Designing a nanobody against the delta subunit of 2-oxoisovalerate ferredoxin oxidoreductase

A surface that mixes hydrophobic side chains, charged groups and exposed backbone poses an awkward chemical problem: a binder has to cover the greasy parts while compensating the polar ones for the water they lose. Such a surface, built from strands, helices and loops, was the site here. It belonged to the delta subunit of 2-oxoisovalerate ferredoxin oxidoreductase from Euryarchaeota.

The target sequence was: MADVSYPIIHKEECKGCGRCVLGCSQNVIKIGSELNKAGYRYAYYSGEGCSGCRDCFLTCPEPLALEVYVYTKKEEDND

The starting nanobody was: QVQLVESGGGSVQAGGSLRLSCAASGTTSDIQVVGWFRQAPGKEREGVAALLIDYDETYYADSVKGRFTVSLDNAKNTVYLQMNSLKPEDTALYYCAAQLRSEYLSLREYGMNYWGQGTQVTVSA

Backbone model:
Amino acid sequence: MADVSYPIIHKEECKGCGRCVLGCSQNVIKIGSELNKAGYRYAYYSGEGCSGCRDCFLTCPEPLALEVYVYTKKEEDND
Amino acid sequence: QVQLVESGGGSVQAGGSLRLSCAASGTTSDIQVVGWFRQAPGKEREGVAALLIDYDETYYADSVKGRFTVSLDNAKNTVYLQMNSLKPEDTALYYCAAQLRSEYLSLREYGMNYWGQGTQVTVSA
Repeated sequence: MADVSYPIIHKEECKGCGRCVLGCSQNVIKIGSELNKAGYRYAYYSGEGCSGCRDCFLTCPEPLALEVYVYTKKEEDND
Repeated sequence: QVQLVESGGGSVQAGGSLRLSCAASGTTSDIQVVGWFRQAPGKEREGVAALLIDYDETYYADSVKGRFTVSLDNAKNTVYLQMNSLKPEDTALYYCAAQLRSEYLSLREYGMNYWGQGTQVTVSA
């Protein structure tokens, strides 16, 4: 499990296909009702609960629509 | 430190094919993304194709889908861009770029850590 993780969704590049919504096992990505400048509904992240699996990034057909941040804290050496 | 060297550019007539090479040297084991970008005269540099090494996934700009193919030769640490059915609008300076593994996964230009010097592709009508 990642300590901090979230998708970054670029709304103007999203075409609202819904693949990231179906691909998110944590169910934290939704398709909103607002339209971007190109006239598409777009995906958004709920703001919490991302596991860091990156499946939304991998399934998205638009190369510029998604990025993912994943951070896993390393344990300190206590010896 | 990673060094990237492009080759394979040149002049070709519309409908022709070219294969670009991006040879990587240095600490290449840390690379997670190799991307191809291009800049035509008077235009902004744009992403063309990308390869995610860890997932063996490829991505393409809409303008090149079905015509361009990116591939990797692990033995030579070289990524190729096969360009078929070339059009005059494909004329540009082509760059390869590499992204190191970090907390951040992105196909965008600002996510790339290392860049080649570029190789010119010219497609005549």

All structures and effects on binding were computed with a model, and none was measured. Residues were numbered sequentially along each chain, without an antibody scheme. Each mutant was built on the running best, initially the starting nanobody, and compared with it.

The first mutation, L107N, replaced a CDR3 leucine that lay against the target's Phe57 and Pro63. The mutant underperformed badly in silico, and no reliable binding pose emerged. A polar amide was probably a poor partner for those two nonpolar rings.

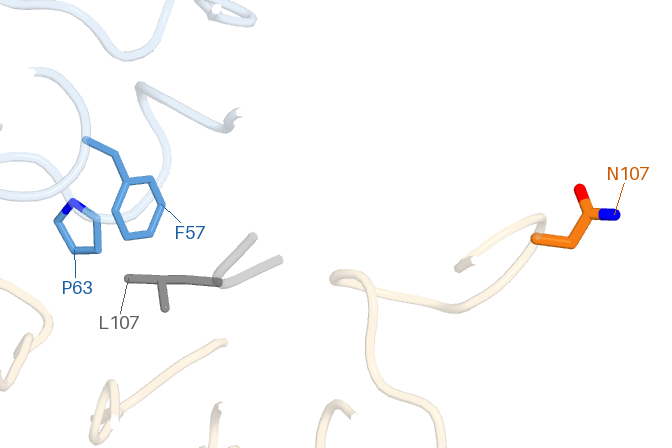
L107N is overlaid on the earlier pose, with the old side chain in gray, the new one in orange, and target Phe57 and Pro63 in blue. The close-ups each come from a single predicted structure, whose polar contacts are dashed; the text counts only contacts that most of the models share.

Y59T and Y110F changed two tyrosines. Tyr59 in CDR2 hydrogen-bonded to the backbone of target Leu58, while Tyr110 in CDR3 touched and hydrogen-bonded to target Glu67. In silico, the pair underperformed by a wide margin and could not be placed with confidence. Losing either hydrogen bond might have contributed.

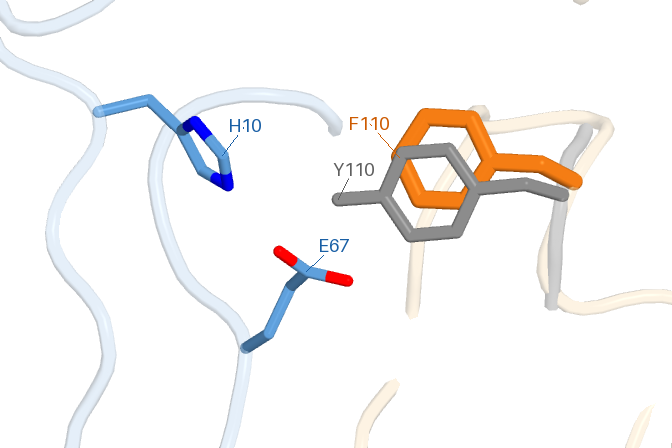
Y110F is superimposed on the earlier pose near target His10 and Glu67.

Y55F and Y59D both concerned the target's helical Leu58, which binder Tyr55 leaned on and whose backbone Tyr59 bonded to. This CDR2 mutant greatly underperformed in silico, leaving its pose uncertain. Aspartate was the more drastic substitution, but the two effects could not be separated.

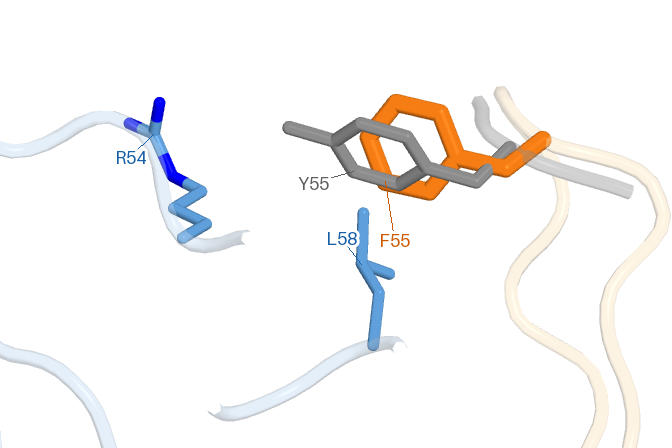
Y55F is laid onto the earlier pose beside target Arg54 and Leu58.

Next came L52Y, Y104L and L107M. Leu52 in CDR2 touched target Phe57, Leu107 touched target Phe57 and Pro63, and Tyr104 in CDR3 met target Ile8 and Glu67, hydrogen-bonding to the latter. The combination underperformed severely in silico, with no dependable complex. Crowding around the target's phenylalanine and loss of the hydrogen bond were both plausible causes.

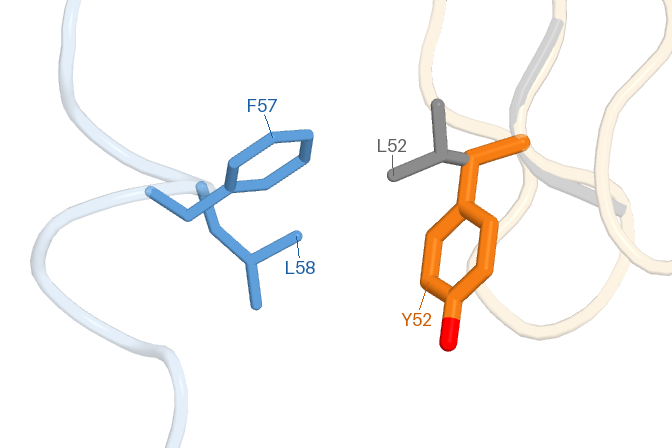
L52Y appears on the earlier pose with target Phe57 and Leu58.

L105F enlarged a CDR3 leucine that rested on target Phe57 and made a backbone-to-backbone hydrogen bond with target Val68. It underperformed in silico. The new ring kept the old partner and also reached target Arg54, Val68 and Val70, and the backbone bond survived. The contacts did not explain the decline, but touching more residues evidently did not ensure a better fit.

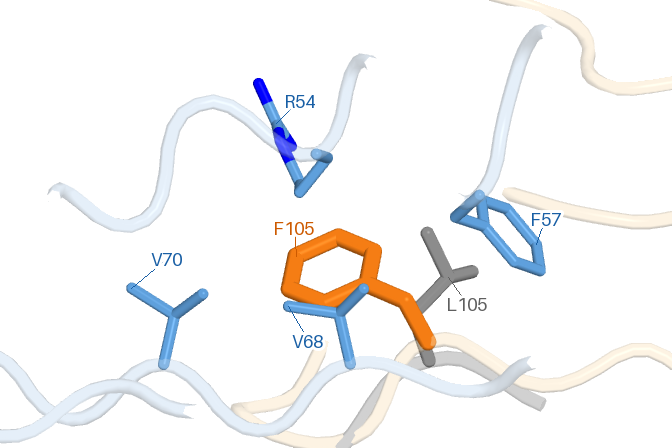
L105F is shown among target Arg54, Phe57, Val68 and Val70.

S102Q and E103P altered neighbors in CDR3. Ser102 had no steady partner, whereas Glu103 lay along target Tyr69, Val70 and Tyr71 and paired its backbone with that of Val70. This mutant strongly outperformed the start in silico and became the running best.

Gln102 now lay against target Tyr71 and hydrogen-bonded to the backbone of target Thr72. Pro103 retained the Tyr69 contact and the backbone bond. Elsewhere, the binder's framework Asp62 lost both a salt bridge to target Lys15 and a like-charge approach to target Glu62. Glutamine may have supplied reach while proline stiffened the loop, although neither was tested alone.

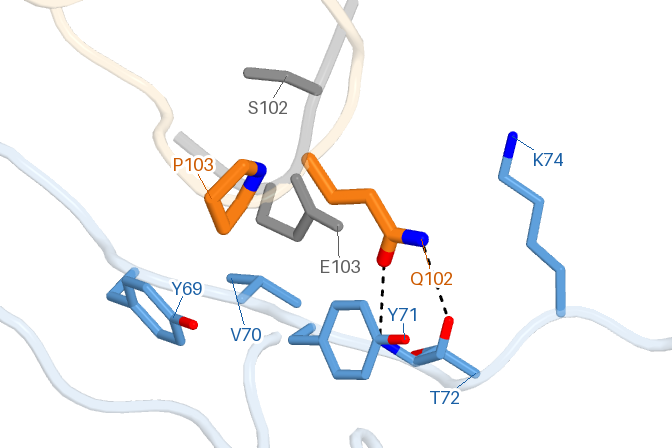
S102Q and E103P are drawn with target Tyr69, Val70, Tyr71, Thr72 and Lys74.

L52V, L107W and R108V changed two leucines on target Phe57, along with a CDR3 arginine that touched and hydrogen-bonded to target His10 and Leu64, bonding to the latter's backbone. The mutant heavily underperformed in silico, and its placement was unresolved. Tryptophan may have been too bulky, and a valine side chain could not have reproduced the arginine's bonds.

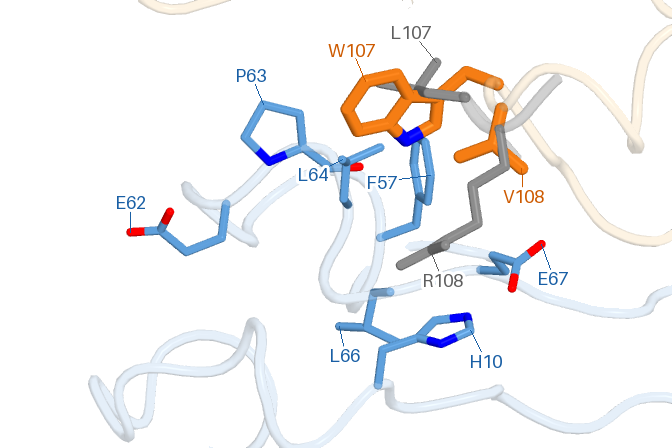
L107W and R108V are overlaid on the earlier pose near target His10, Phe57, Pro63, Leu64 and Glu67.

V33L lengthened a CDR1 residue that had no persistent contact with the target. It outperformed the running best in silico and was carried forward. Leucine made no steady contact either, and binder Leu52 eased away from target Phe57. Any benefit was presumably indirect, perhaps through packing within the nanobody.

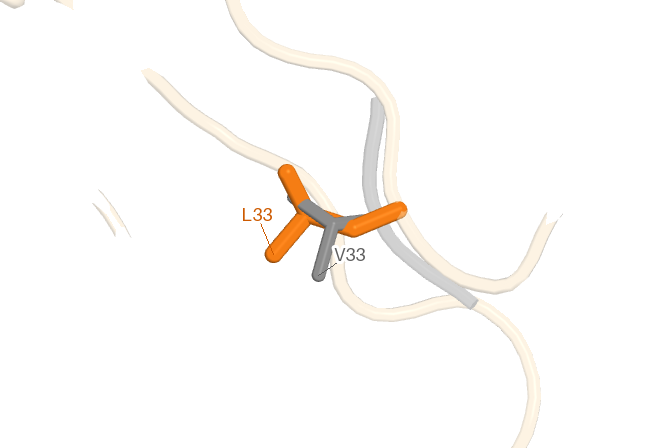
V33L is shown with no target residue close enough to draw.

T28I, Q102S and P103K combined a noncontacting CDR1 position with the two residues that followed the target from Tyr69 to Thr72. In silico, this mutant underperformed substantially. Lys103 kept the backbone bond, touched target Tyr69 and Tyr71, and formed a salt bridge with target Glu76, while Ile28 and Ser102 had no steady partners. The new charge pair apparently could not make up for what was lost.

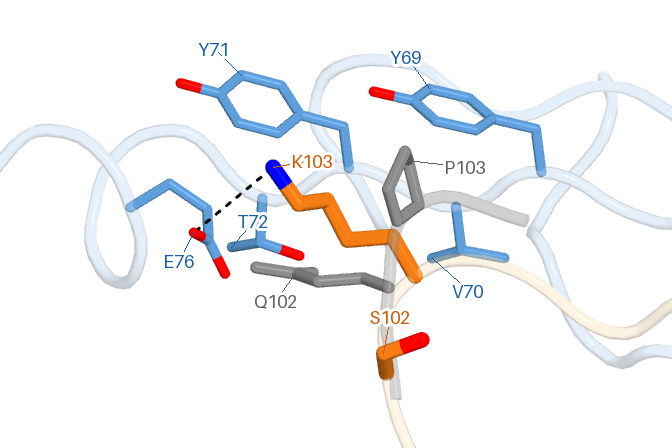
Q102S and P103K appear beside target Tyr69, Val70, Tyr71, Thr72 and Glu76.

Y59D was then tried alone, at a point when Tyr59 rested against target Phe57. It underperformed sharply in silico, without a trustworthy pose. Trading an aromatic ring for a short carboxylate probably removed packing and put charge beside a hydrophobic patch.

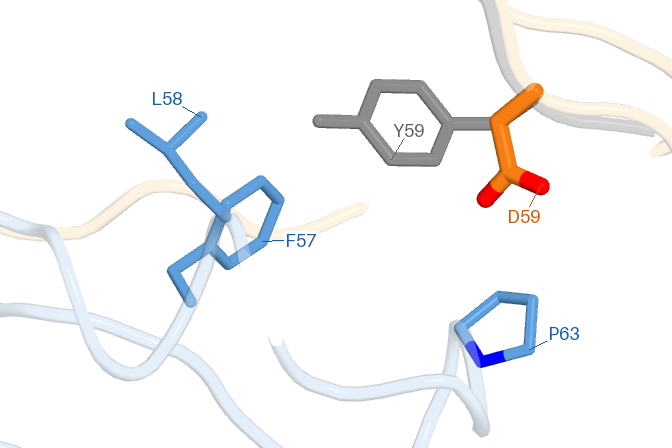
Y59D is superimposed on the earlier pose with target Phe57, Leu58 and Pro63.

Another mutant joined T28I and Q102S to L107P. Thr28 had no steady partner, Gln102 engaged target Tyr71 and Thr72, and Leu107 covered target Phe57 and Pro63. The three together underperformed greatly in silico, and no convincing complex formed. Beyond the loss of glutamine, proline may have reduced the hydrophobic cover or bent CDR3.

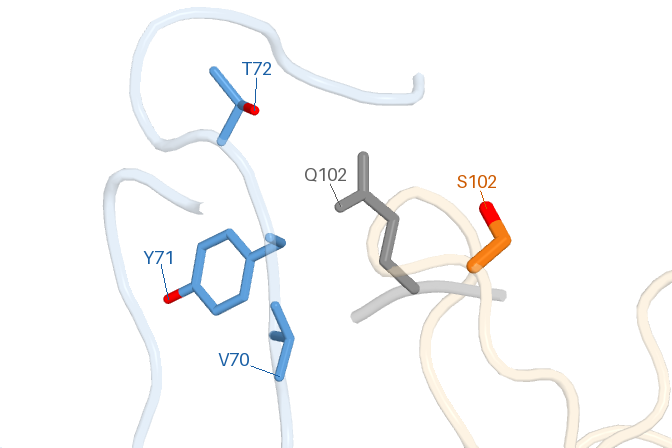
Q102S is shown near target Val70, Tyr71 and Thr72.

P103I and S106I replaced the proline beside target Tyr69 and Val70 and a CDR3 serine that hydrogen-bonded to target Glu67. The mutant underperformed by a large margin in silico and had no reliable pose. Isoleucine could offer neither the proline's constraint nor the serine's hydroxyl, and either loss may have mattered.

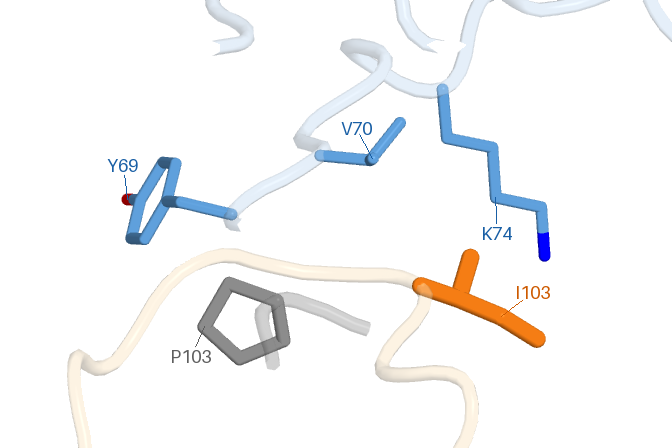
P103I is laid onto the earlier pose beside target Tyr69, Val70 and Lys74.

Q102Y and Y110N changed the glutamine at target Tyr71 and Thr72 and the tyrosine bonded to target Glu67. This pair underperformed in silico. Tyr102 touched target Val70 instead, Asn110 found no steady partner, and binder Arg108 settled against Glu67. The hydrogen bonds lost at both positions offered a likely explanation.

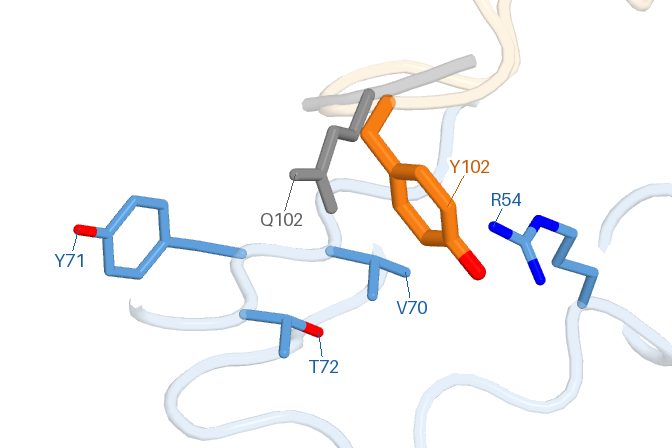
Q102Y is drawn with target Arg54, Val70, Tyr71 and Thr72.

Y110F, by itself, removed only the hydroxyl from that partner of target Glu67. In silico, it underperformed severely. Phe110 made no steady contact, although binder Arg108 again moved against the glutamate. The hydroxyl therefore seemed to anchor the ring. Why the preceding double mutant, which also lost this bond, suffered less was unclear.

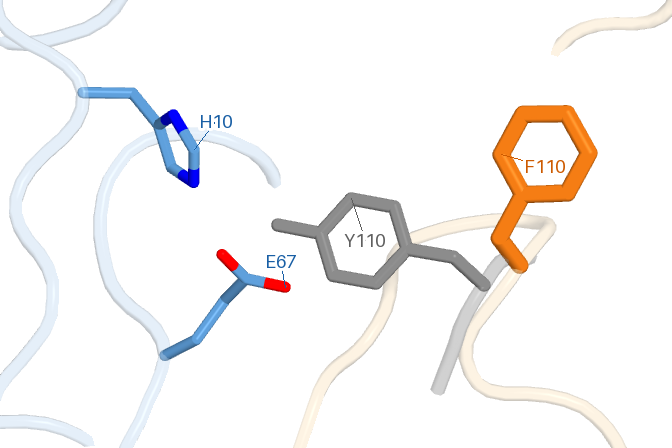
Y110F appears with target His10 and Glu67.

V34Y put a large aromatic residue at a CDR1 position with no regular target contact. The mutant roughly matched the running best in silico and was not kept. Tyrosine found no partner either, suggesting that it was simply tolerated.

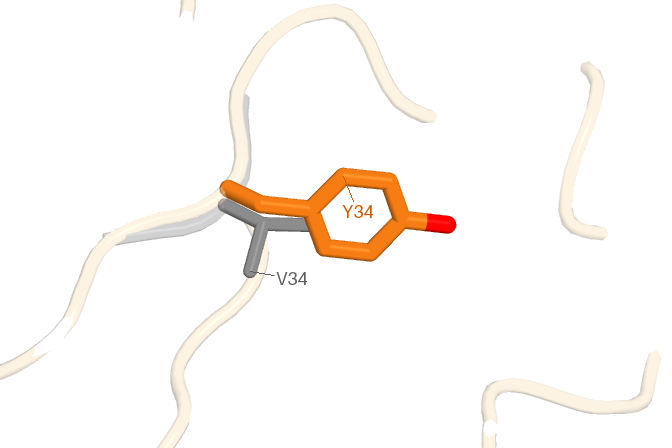
V34Y is shown without target residues, as none lies close enough.

I53P and E57P in CDR2 came with G111A in CDR3. Of the old residues, only binder Glu57 grazed the target, at Leu58. The trio outperformed the running best in silico and took its place. Binder Pro57 now sat against that leucine, while Pro53 and Ala111 made no steady contacts. The backbone of binder Arg101 gained a hydrogen bond to target Arg54, and binder Arg108 gained contact with target Glu67. Better nonpolar packing and less flexible loops may both have helped, but no single mutation could be credited.

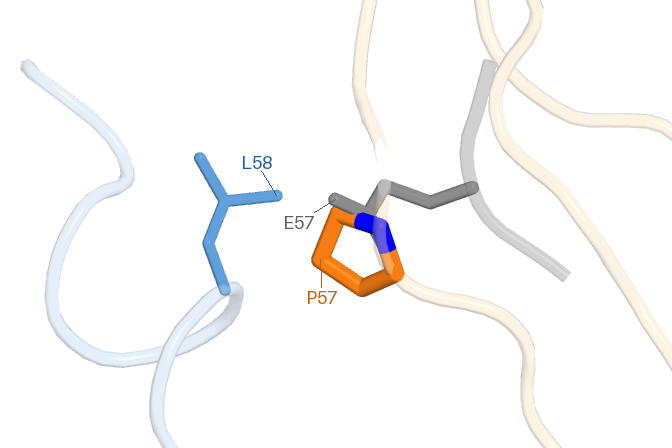
E57P is shown next to target Leu58.

L52I, P57F and Q102G followed. Binder Leu52 only brushed target Phe57 and Leu58, binder Pro57 touched that same Leu58, and Gln102 held target Tyr71 and Thr72. The mutant underperformed heavily in silico. Ile52 met the target's phenylalanine and the new ring met its Leu58, but Gly102 had no steady contact. Binder Tyr59 shifted from target Phe57 to Pro63, and binder Arg101 lost its bond. Losing the glutamine was a plausible contributor, as was the rearrangement of CDR2 contacts.

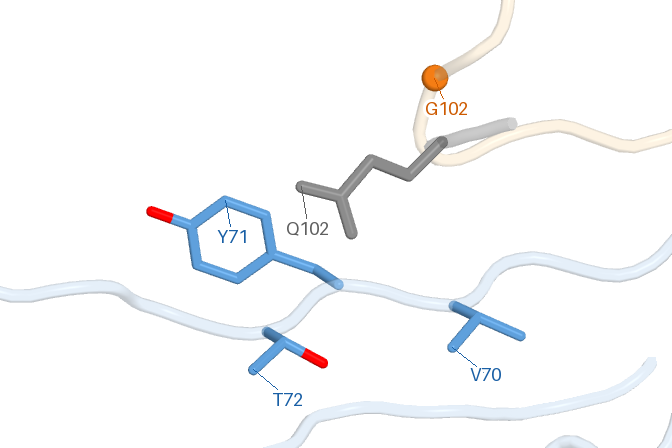
Q102G is drawn beside target Val70, Tyr71 and Thr72.

P103L and R108H replaced the proline on target Tyr69 and the arginine spanning target His10, Leu64 and Glu67. In silico, the pair underperformed badly. His108 kept the arginine's contacts except for the hydrogen bond to target His10. Leu103 retained only its backbone bond to target Val70, and neighboring Gln102 lost both its partners. This suggested, without proving, that proline had helped position the glutamine.

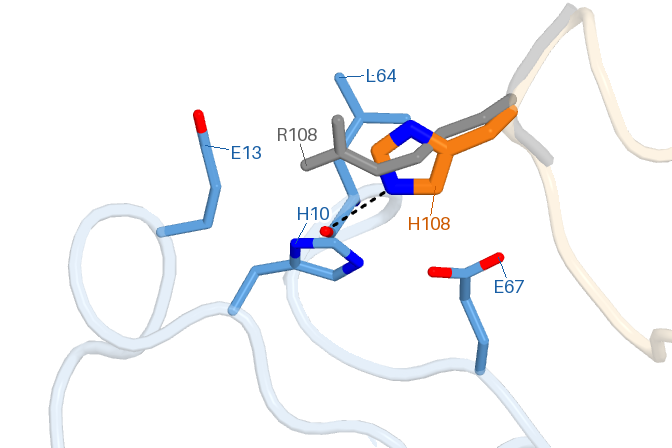
R108H appears among target His10, Glu13, Leu64 and Glu67.

L33Y and L105F enlarged two leucines, of which Leu33 just skimmed target Phe57 and Leu105 lay against target Arg54 and Phe57 while pairing with the Val68 backbone. The mutant greatly underperformed in silico and could not be confidently placed. Two added rings may have crowded the target's phenylalanine.

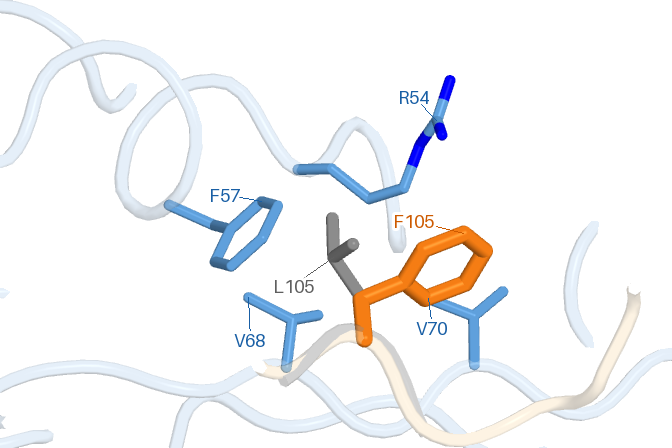
L105F is shown with target Arg54, Phe57, Val68 and Val70.

The best design overall carried V33L, I53P, E57P, S102Q, E103P and G111A. It far outperformed the start in silico, and its interface was predicted with confidence.

Its sequence was: QVQLVESGGGSVQAGGSLRLSCAASGTTSDIQLVGWFRQAPGKEREGVAALLPDYDPTYYADSVKGRFTVSLDNAKNTVYLQMNSLKPEDTALYYCAAQLRQPYLSLREYAMNYWGQGTQVTVSA

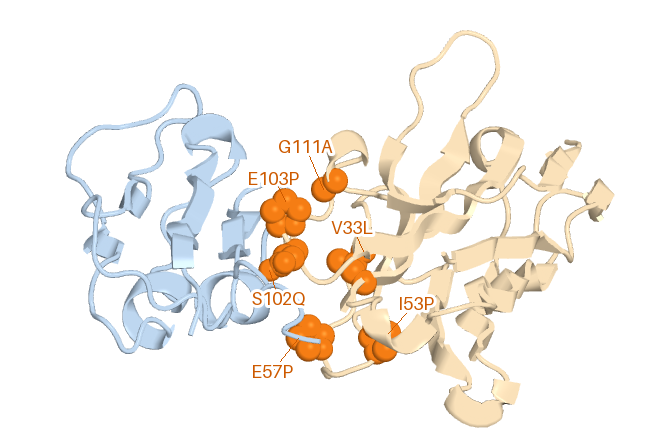
The whole final complex is shown with the target in pale blue, the binder in pale orange, and side chains that differ from the start as orange spheres.

The predictions favored a binder whose CDR3 followed the target's strand, with backbone bonds from positions 103 and 105 to target Val70 and Val68. Glutamine at 102 and proline at 103 were preferred as a pair, extending the interface to target Thr72. Target Glu67 was met by the hydroxyls of Ser106 and Tyr110, with the clearest evidence for the tyrosine. Binder Arg108 bridged target His10 and Leu64, and binder Tyr104 covered target Ile8 and Tyr69.

Over the target's hydrophobic Phe57, Leu58 and Pro63, the predictions favored leucines at binder positions 105 and 107, supported by Tyr55, Pro57 and Tyr59 in CDR2 and, apparently indirectly, by Leu33. They argued against small polar or charged residues at 107 and 59, extra aromatic bulk at 105, and removing the hydroxyl at 110. The strongest predicted binding came from nonpolar side chains that fitted this patch, with hydrogen-bond partners kept for the polar groups beside it.